# Reshaping a nanobody against a FeoA-like protein

The starting design is a 120-residue nanobody set against a ferrous iron transporter FeoA-like domain-containing protein from Holophagaceae.

Target: MSHVQARTLSDLQPGAEAIVTEILATGKIRHRLLEMGFIRGARIRVEKLAPMGDPMELVIKGYHLSLRREEGQCILVSEET

Starting nanobody: EVQVVESGGGLVQPGGSLRLSCAASGFGSGDIISVMGWYRQAPGNQHERVAIINNLGYTSYPDSVKGRFTISRDNAKNTGYLQMNSLKSEDTAVYYCAAYPRGGRPLTYWGQGTQVTVSS

This is the structural model for those sequences.
């Protein structure tokens, strides 16, 4: 199977860059993620992880934000090495 | 050694149902499969993702199977399932399970595939 990527934002390491491909959540969670800028094609860079890996700090569309691990597990990405 | 093994394929008439299983083994204690997915390939076609599920149970399906296929998983057993209902001849393909572990390594573990044939 060639390079099918099914990784979530929460699987990325600090310094990784990725493009949002899909949101798995529905309802209020989906609405919140869209309001935060997680739309298809959005470029994300992971800045750092808090101790325990939650929350994660990232940059999306030039904005810094904190995201809970469970929220990031709902965001599928295509990682750009 | 990590292994992913599909089962449950077979021959079924249009309108019928099948349930595929995906057993993932060889992961260490504490390893988490972040995402499990089902893909299919018919002769002459590219691979198509037909279902994906994260470890919290959120899912996604393409329009071609939405409402007919249901992915689920049992995290304690590292096993995934694909319930396929209202099968059509167009669903004929080899079905592959993919397991995507959480962590820094972008590894996907694939099974060898299970044939599903929908024919009168």
């Amino acid at each position: 199977m060639s390079h099918v990527q099914a990784r979530t934002l929460s699987d990325l390491q600090p310094g990784a860059e990725a493009i949002v491909t899909e949101i798995l959540a529905t309802g209020k969670i989906r609405h919140r993620l869209l309001e935060m800028g997680f739309i298809r094609g959005a470029r994300i860079r992971v800045e750092k992880l808090a101790p325990m890996g939650d929350p994660m700090e990232l940059v999306i569309k030039g904005y810094h934000l904190s995201l809970r691990r469970e929220e990031g597990q709902c965001i599928l990405v295509s990682e750009e090495t | 050694e990590v292994q992913v093994v599909e089962s449950g394929g077979g021959l079924v008439q249009p309108g019928g149902s099948l349930r595929l299983s995906c057993a993932a083994s060889g992961f260490g204690s504490g390893d988490i499969i972040s995402v499990m997915g089902w893909y299919r390939q018919a002769p002459g076609n590219q691979h198509e993702r037909v279902a994906i599920i994260n470890n919290l149970g959120y899912t996604s399906y393409p329009d071609s199977v939405k409402g007919r296929f249901t992915i689920s998983r049992d995290n304690a057993k590292n096993t995934g399932y694909l319930q396929m209902n209202s099968l059509k001849s167009e669903d004929t393909a080899v079905y592959y399970c993919a397991a995507y572990p959480r962590g820094g390594r972008p590894l996907t573990y694939w099974g060898q595939g299970t044939q599903v044939t929908v024919s009168s």

All structures and mutation effects here come from computer prediction, not measurement. Numbering is sequential along each chain, with no antibody scheme.

The nanobody's CDR2 lies across target L24, A25, E70, Q73 and C74. Its R49 and S60 engage target E22, while S34 in CDR1 hydrogen-bonds to target D11. CDR3 and framework residues Y39 and W110 meet the target's N-terminal stretch. Each round mutates the working design, the best nanobody so far.

## Round 1

Is the N55->L variant predicted to bind more strongly than the starting design?

Prediction: No, about the same. In CDR2, N55 hydrogen-bonds to target Q73, and leucine rests against that residue instead. Binder S34 gains a hydrogen bond to target Q73, perhaps offsetting the loss. The starting design stays.

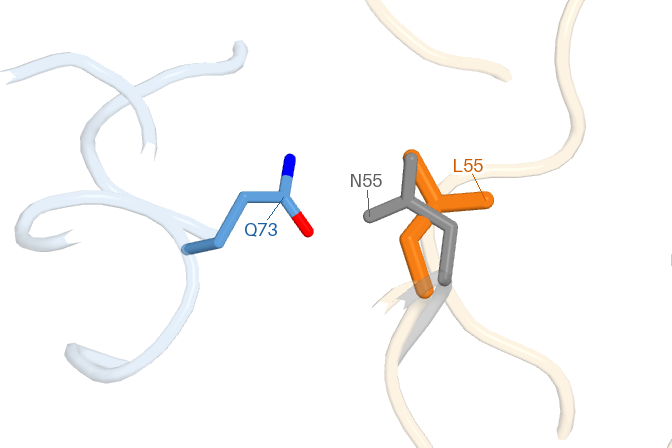
N55->L beside target Q73, with the old side chain gray, the new one orange and the target blue. Here and below, any dashes link polar atoms that lie close in one sampled model; only those that persist from model to model count as bonds in the text.

## Round 2

Is complex formation favored or disfavored by Y100->E/G103->K/P106->Y?

Prediction: Strongly disfavored. Before these CDR3 changes, Y100 lies against target A6, G103's backbone hydrogen-bonds to target R7, and P106 grazes that arginine. The variant cannot be placed reliably. Swapping an aromatic ring for a charge may hurt, but no mutation is isolated.

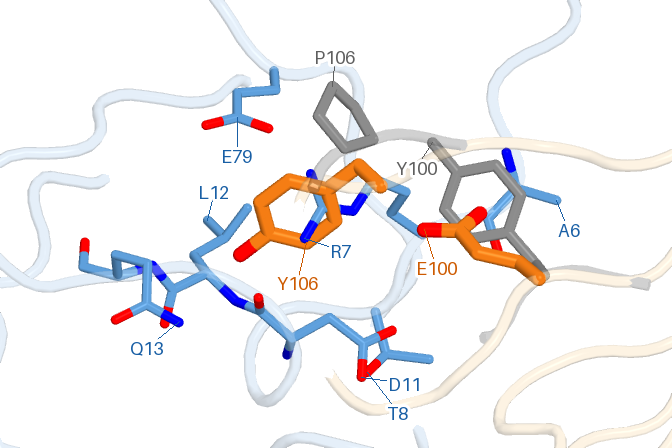
P106->Y and Y100->E, overlaid on the earlier pose, near target A6 and R7.

## Round 3

How does L56->R fare against the working design?

Prediction: It fares far worse. L56 in CDR2 leans on target E70 and Q73. Arginine might seem a natural partner for the glutamate, yet no dependable pose emerges, suggesting that this helical surface prefers compact, nonpolar packing.

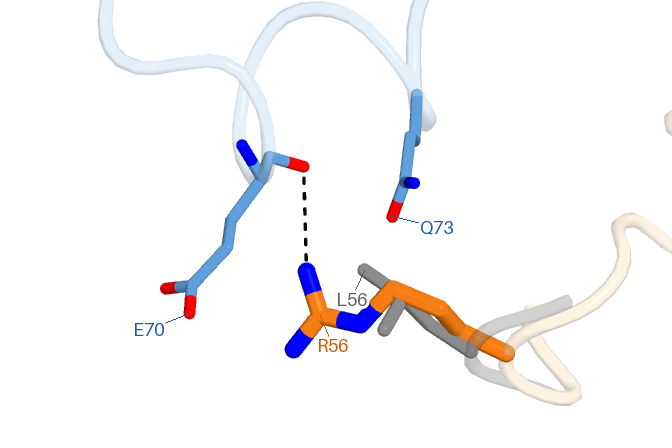
L56->R with target E70 and Q73.

## Round 4

Is the target expected to be bound less tightly after Y58->D?

Prediction: Yes, much less tightly. The CDR2 tyrosine covers target L24, A25 and C74. With aspartate, the binder's placement becomes uncertain. A short, charged side chain is probably a poor cover for this hydrophobic patch.

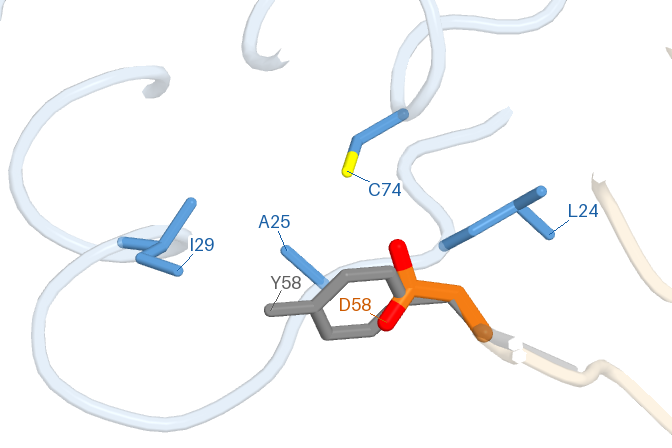
Y58->D, overlaid on the earlier pose, with target L24, A25, I29 and C74.

## Round 5

Is S34->Y/R102->D/G104->V a stronger predicted binder than the working design?

Prediction: No, far weaker. Binder R102 sits near target R69, so reversing its charge could relieve repulsion. But the variant also replaces the serine bonded to target D11 and a flexible glycine skimming target R7 and Q13. Without a reliable pose, the cause stays open.

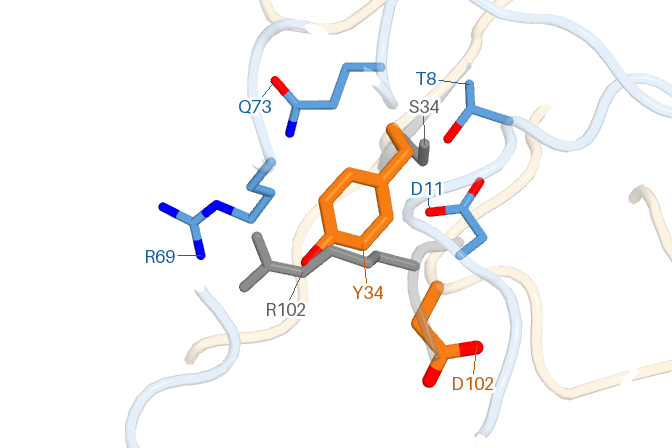
S34->Y and R102->D, overlaid on the earlier pose, near target D11 and R69.

## Round 6

Does S34->R/V35->Y/I52->V favor or disfavor the complex?

Prediction: It strongly disfavors it. Originally, S34 bonds to target D11, V35 brushes target A6 and T8, and I52 rests on target A6. The variant finds no convincing fit, possibly because two bulky neighbors crowd CDR1.

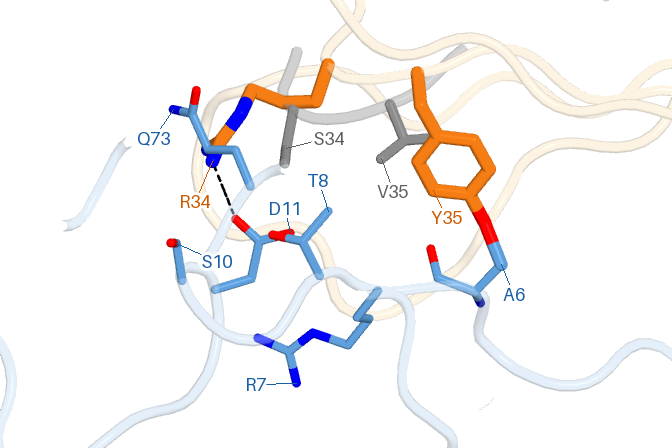
S34->R and V35->Y near target A6, T8 and D11.

## Round 7

How does V35->L compare with the working design?

Prediction: It fares far better. Valine in CDR1 only just reaches target A6 and T8. Leucine, one carbon larger, nestles against target A6, R7, T8 and L76, and binder L107 gains contact with target Q5. The longer hydrophobic side chain appears to fill a gap between the target's N-terminal stretch and a strand. This becomes the working design.

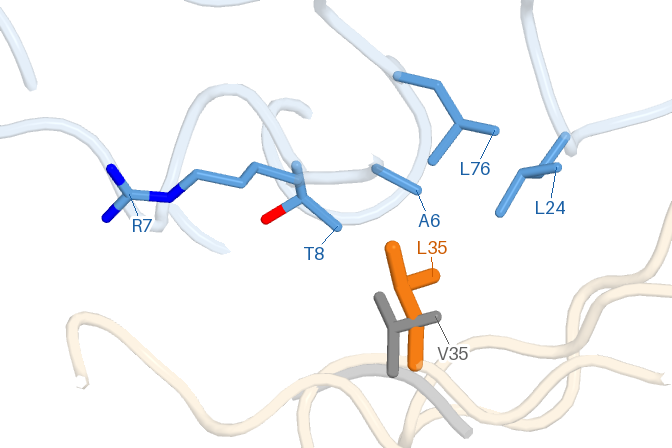
V35->L among target A6, R7, T8, L24 and L76.

## Round 8

Will predicted binding loosen after S34->Y/S60->D/L107->Q?

Prediction: Yes, greatly. The binder's S34 and S60 hydrogen-bond to target D11 and E22 respectively, and its L107 lies against target Q5 and R7. No trustworthy pose remains. Aspartate could repel target E22, though the other mutations may matter as much.

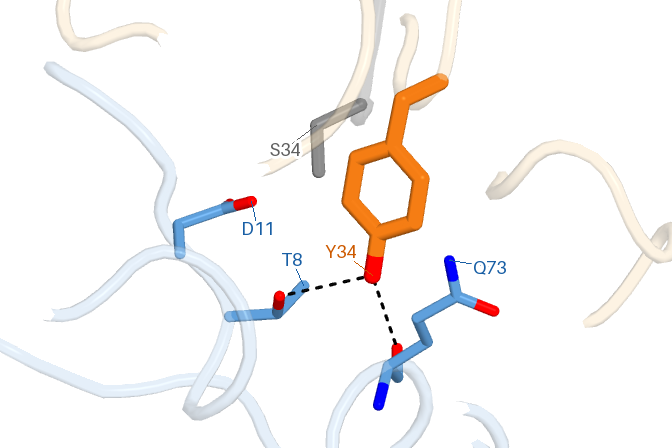
S34->Y with target T8, D11 and Q73.

## Round 9

Is Y58->E/S60->G/G103->P computed to bind more strongly than the working design?

Prediction: No, much more weakly. Y58 covers target L24, A25, I29 and C74, S60 bonds to target E22, and G103 lightly touches target R7 and D11. The variant's position is unresolved. An acid on the hydrophobic patch is a plausible culprit, as in round 4, but is not isolated here.

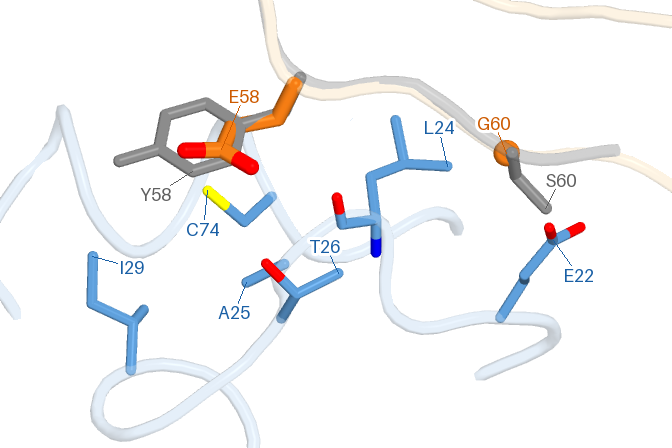
Y58->E and S60->G near target E22, L24, I29 and C74.

## Round 10

Is complex formation favored or disfavored by L35->F/N54->S/Y58->I?

Prediction: Heavily disfavored. L35 sits between target A6 and L76, N54 touches target L24 and bonds to the backbone of target Q73, and Y58 covers the hydrophobic patch. The replacements yield no credible pose. Positions 35 and 58 stay hydrophobic, so shape may matter, or serine may be too short at 54.

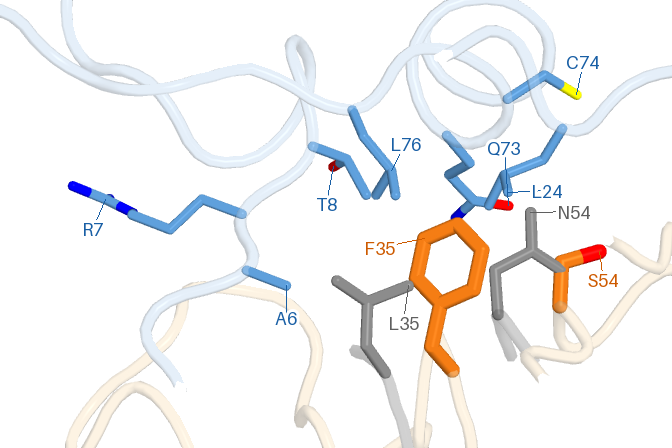
L35->F and N54->S near target A6, L24, Q73 and L76.

## Round 11

How does S34->Y fare on its own?

Prediction: It fares far worse. Tyrosine trades serine's hydrogen bond to target D11 for packing against it, and bonds to target R69. Binder L107 also loses contact with target Q5. The new interactions apparently cannot replace the fit of a small hydroxyl, which may partly explain rounds 5 and 8.

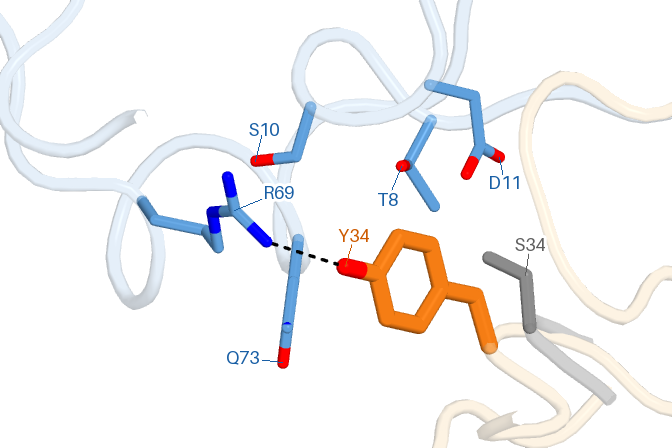
S34->Y with target D11, R69 and Q73.

## Round 12

Is the target expected to be held less tightly after N55->R/G104->P?

Prediction: No, more tightly. Position 55 only grazes target Q73, before and after. G104 has no consistent partner, whereas proline brushes target R7. Binder P106 now settles against that arginine, while L107 leaves target Q5. Proline may stiffen CDR3 helpfully, but neither mutation is tested alone. Both carry forward.

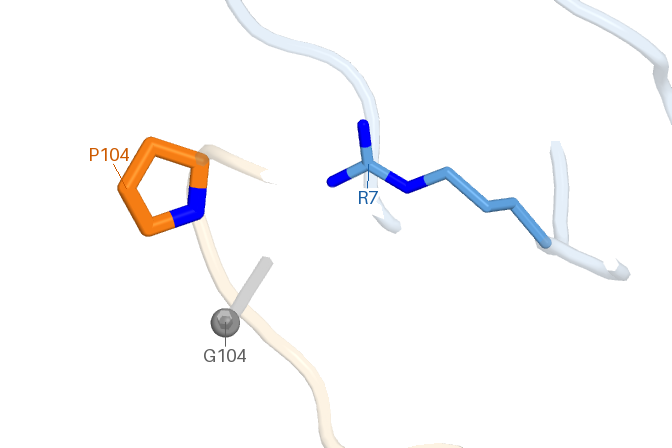
G104->P near target R7, with the old binder overlaid on the new pose.

## Round 13

Is S34->T a stronger predicted binder than the working design?

Prediction: No, weaker. Threonine keeps a hydroxyl but loses the hydrogen bond to target D11. Binder R102 loses its salt bridge to that aspartate and L56 its contact with target Q73, although H47 gains contact with target H3. Even an added methyl seems to disturb this site.

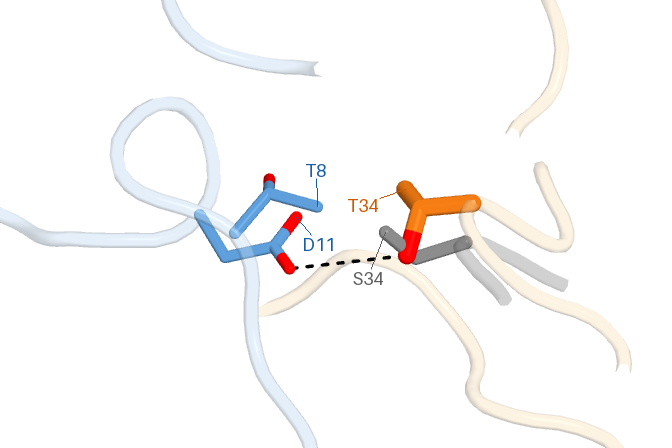
S34->T with target T8 and D11.

## Round 14

Does N54->R favor or disfavor the complex?

Prediction: It strongly disfavors it. N54 in CDR2 hydrogen-bonds to the backbone of target Q73, and the arginine variant has no well-defined placement. A backbone partner offers little flexibility, so a long, charged side chain probably cannot stand in for the short amide.

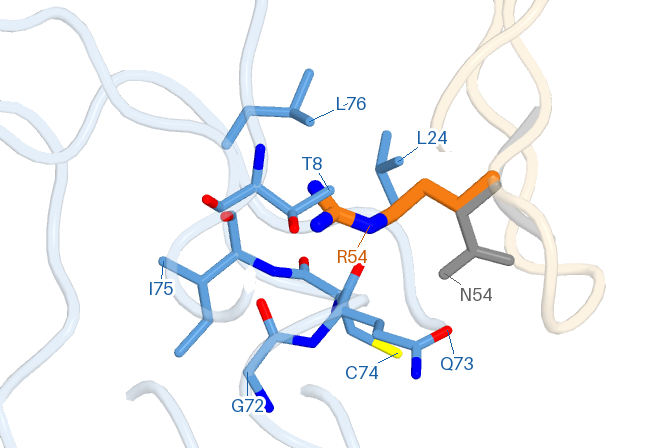
N54->R, overlaid on the earlier pose, near target L24, Q73 and C74.

## Round 15

How does T59->S/P106->L/T108->D fare against the working design?

Prediction: It fares better. Position 59 still just skims target L24. L106 keeps proline's contact with target R7 and adds target Q5. D108 swaps threonine's hydrogen bond to the backbone of target V4 for bonds to target H3 and Q5. Binder I52 also gains packing with target L76, and P104 with target Q13. A closer fit along the target's N-terminus may explain the gain, though the credit cannot be divided. All three carry forward.

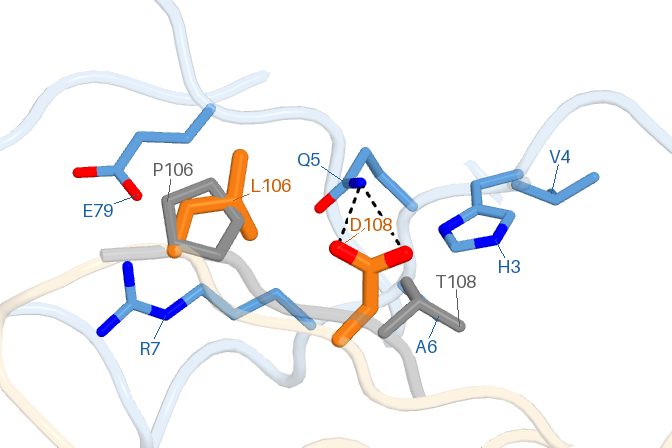
P106->L and T108->D along target H3, V4, Q5 and R7.

## Round 16

Will predicted binding loosen after S59->A/Y100->A/L106->N?

Prediction: Yes, greatly. Y100 lies along target V4, Q5 and A6 and bonds to the valine's backbone, while alanine scarcely reaches target Q5. N106 gives up leucine's packing with target Q5 and R7, and position 59 remains peripheral. Binder Y39, H47 and L56 also lose contacts, though D108 gains packing with target V4. Stripping large side chains from CDR3 probably weakens its support for the N-terminus.

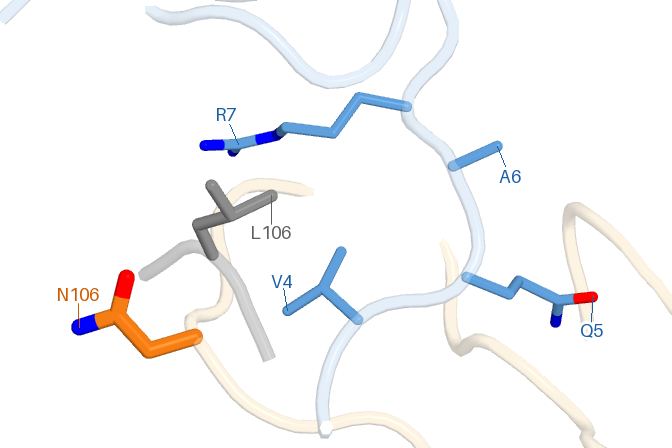
L106->N with target V4, Q5, A6 and R7.

## What this target wants

The best design comes from round 15 and is predicted to be far better than the start. It carries V35->L/N55->R/T59->S/G104->P/P106->L/T108->D.

Final nanobody: EVQVVESGGGLVQPGGSLRLSCAASGFGSGDIISLMGWYRQAPGNQHERVAIINRLGYSSYPDSVKGRFTISRDNAKNTGYLQMNSLKSEDTAVYYCAAYPRGPRLLDYWGQGTQVTVSS

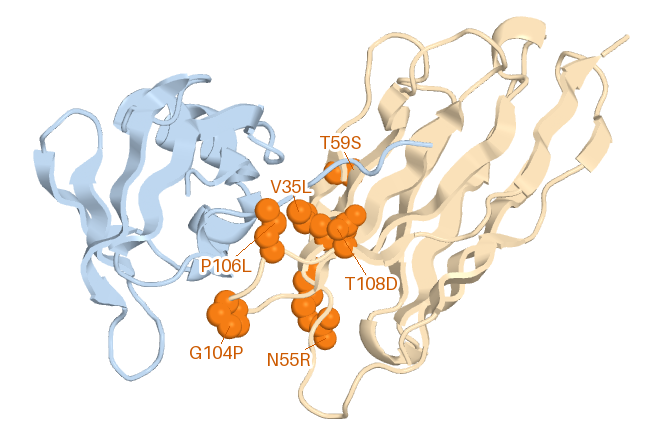
The final complex, with the target pale blue, the binder pale orange and side chains changed from the start as orange spheres.

The predictions favor well-fitted hydrophobic packing: leucine at binder position 35, the clearest single gain, leucine at 56 against the target's helix, and tyrosine at 58 over the patch around target L24. They also favor small polar side chains, with binder S34 bonding to target D11 and N54 to the backbone of target Q73. Binder R49 and S60 still engage target E22, while position 55 looks tolerant.

Along the target's N-terminal region, the favored CDR3 combines aromatic Y100, rigid P104, hydrophobic L106 and hydrogen-bonding D108, although the evidence for each comes from grouped mutations. The predictions argue against enlarging binder position 34, putting arginine at 54 or 56, or placing an acid at 58.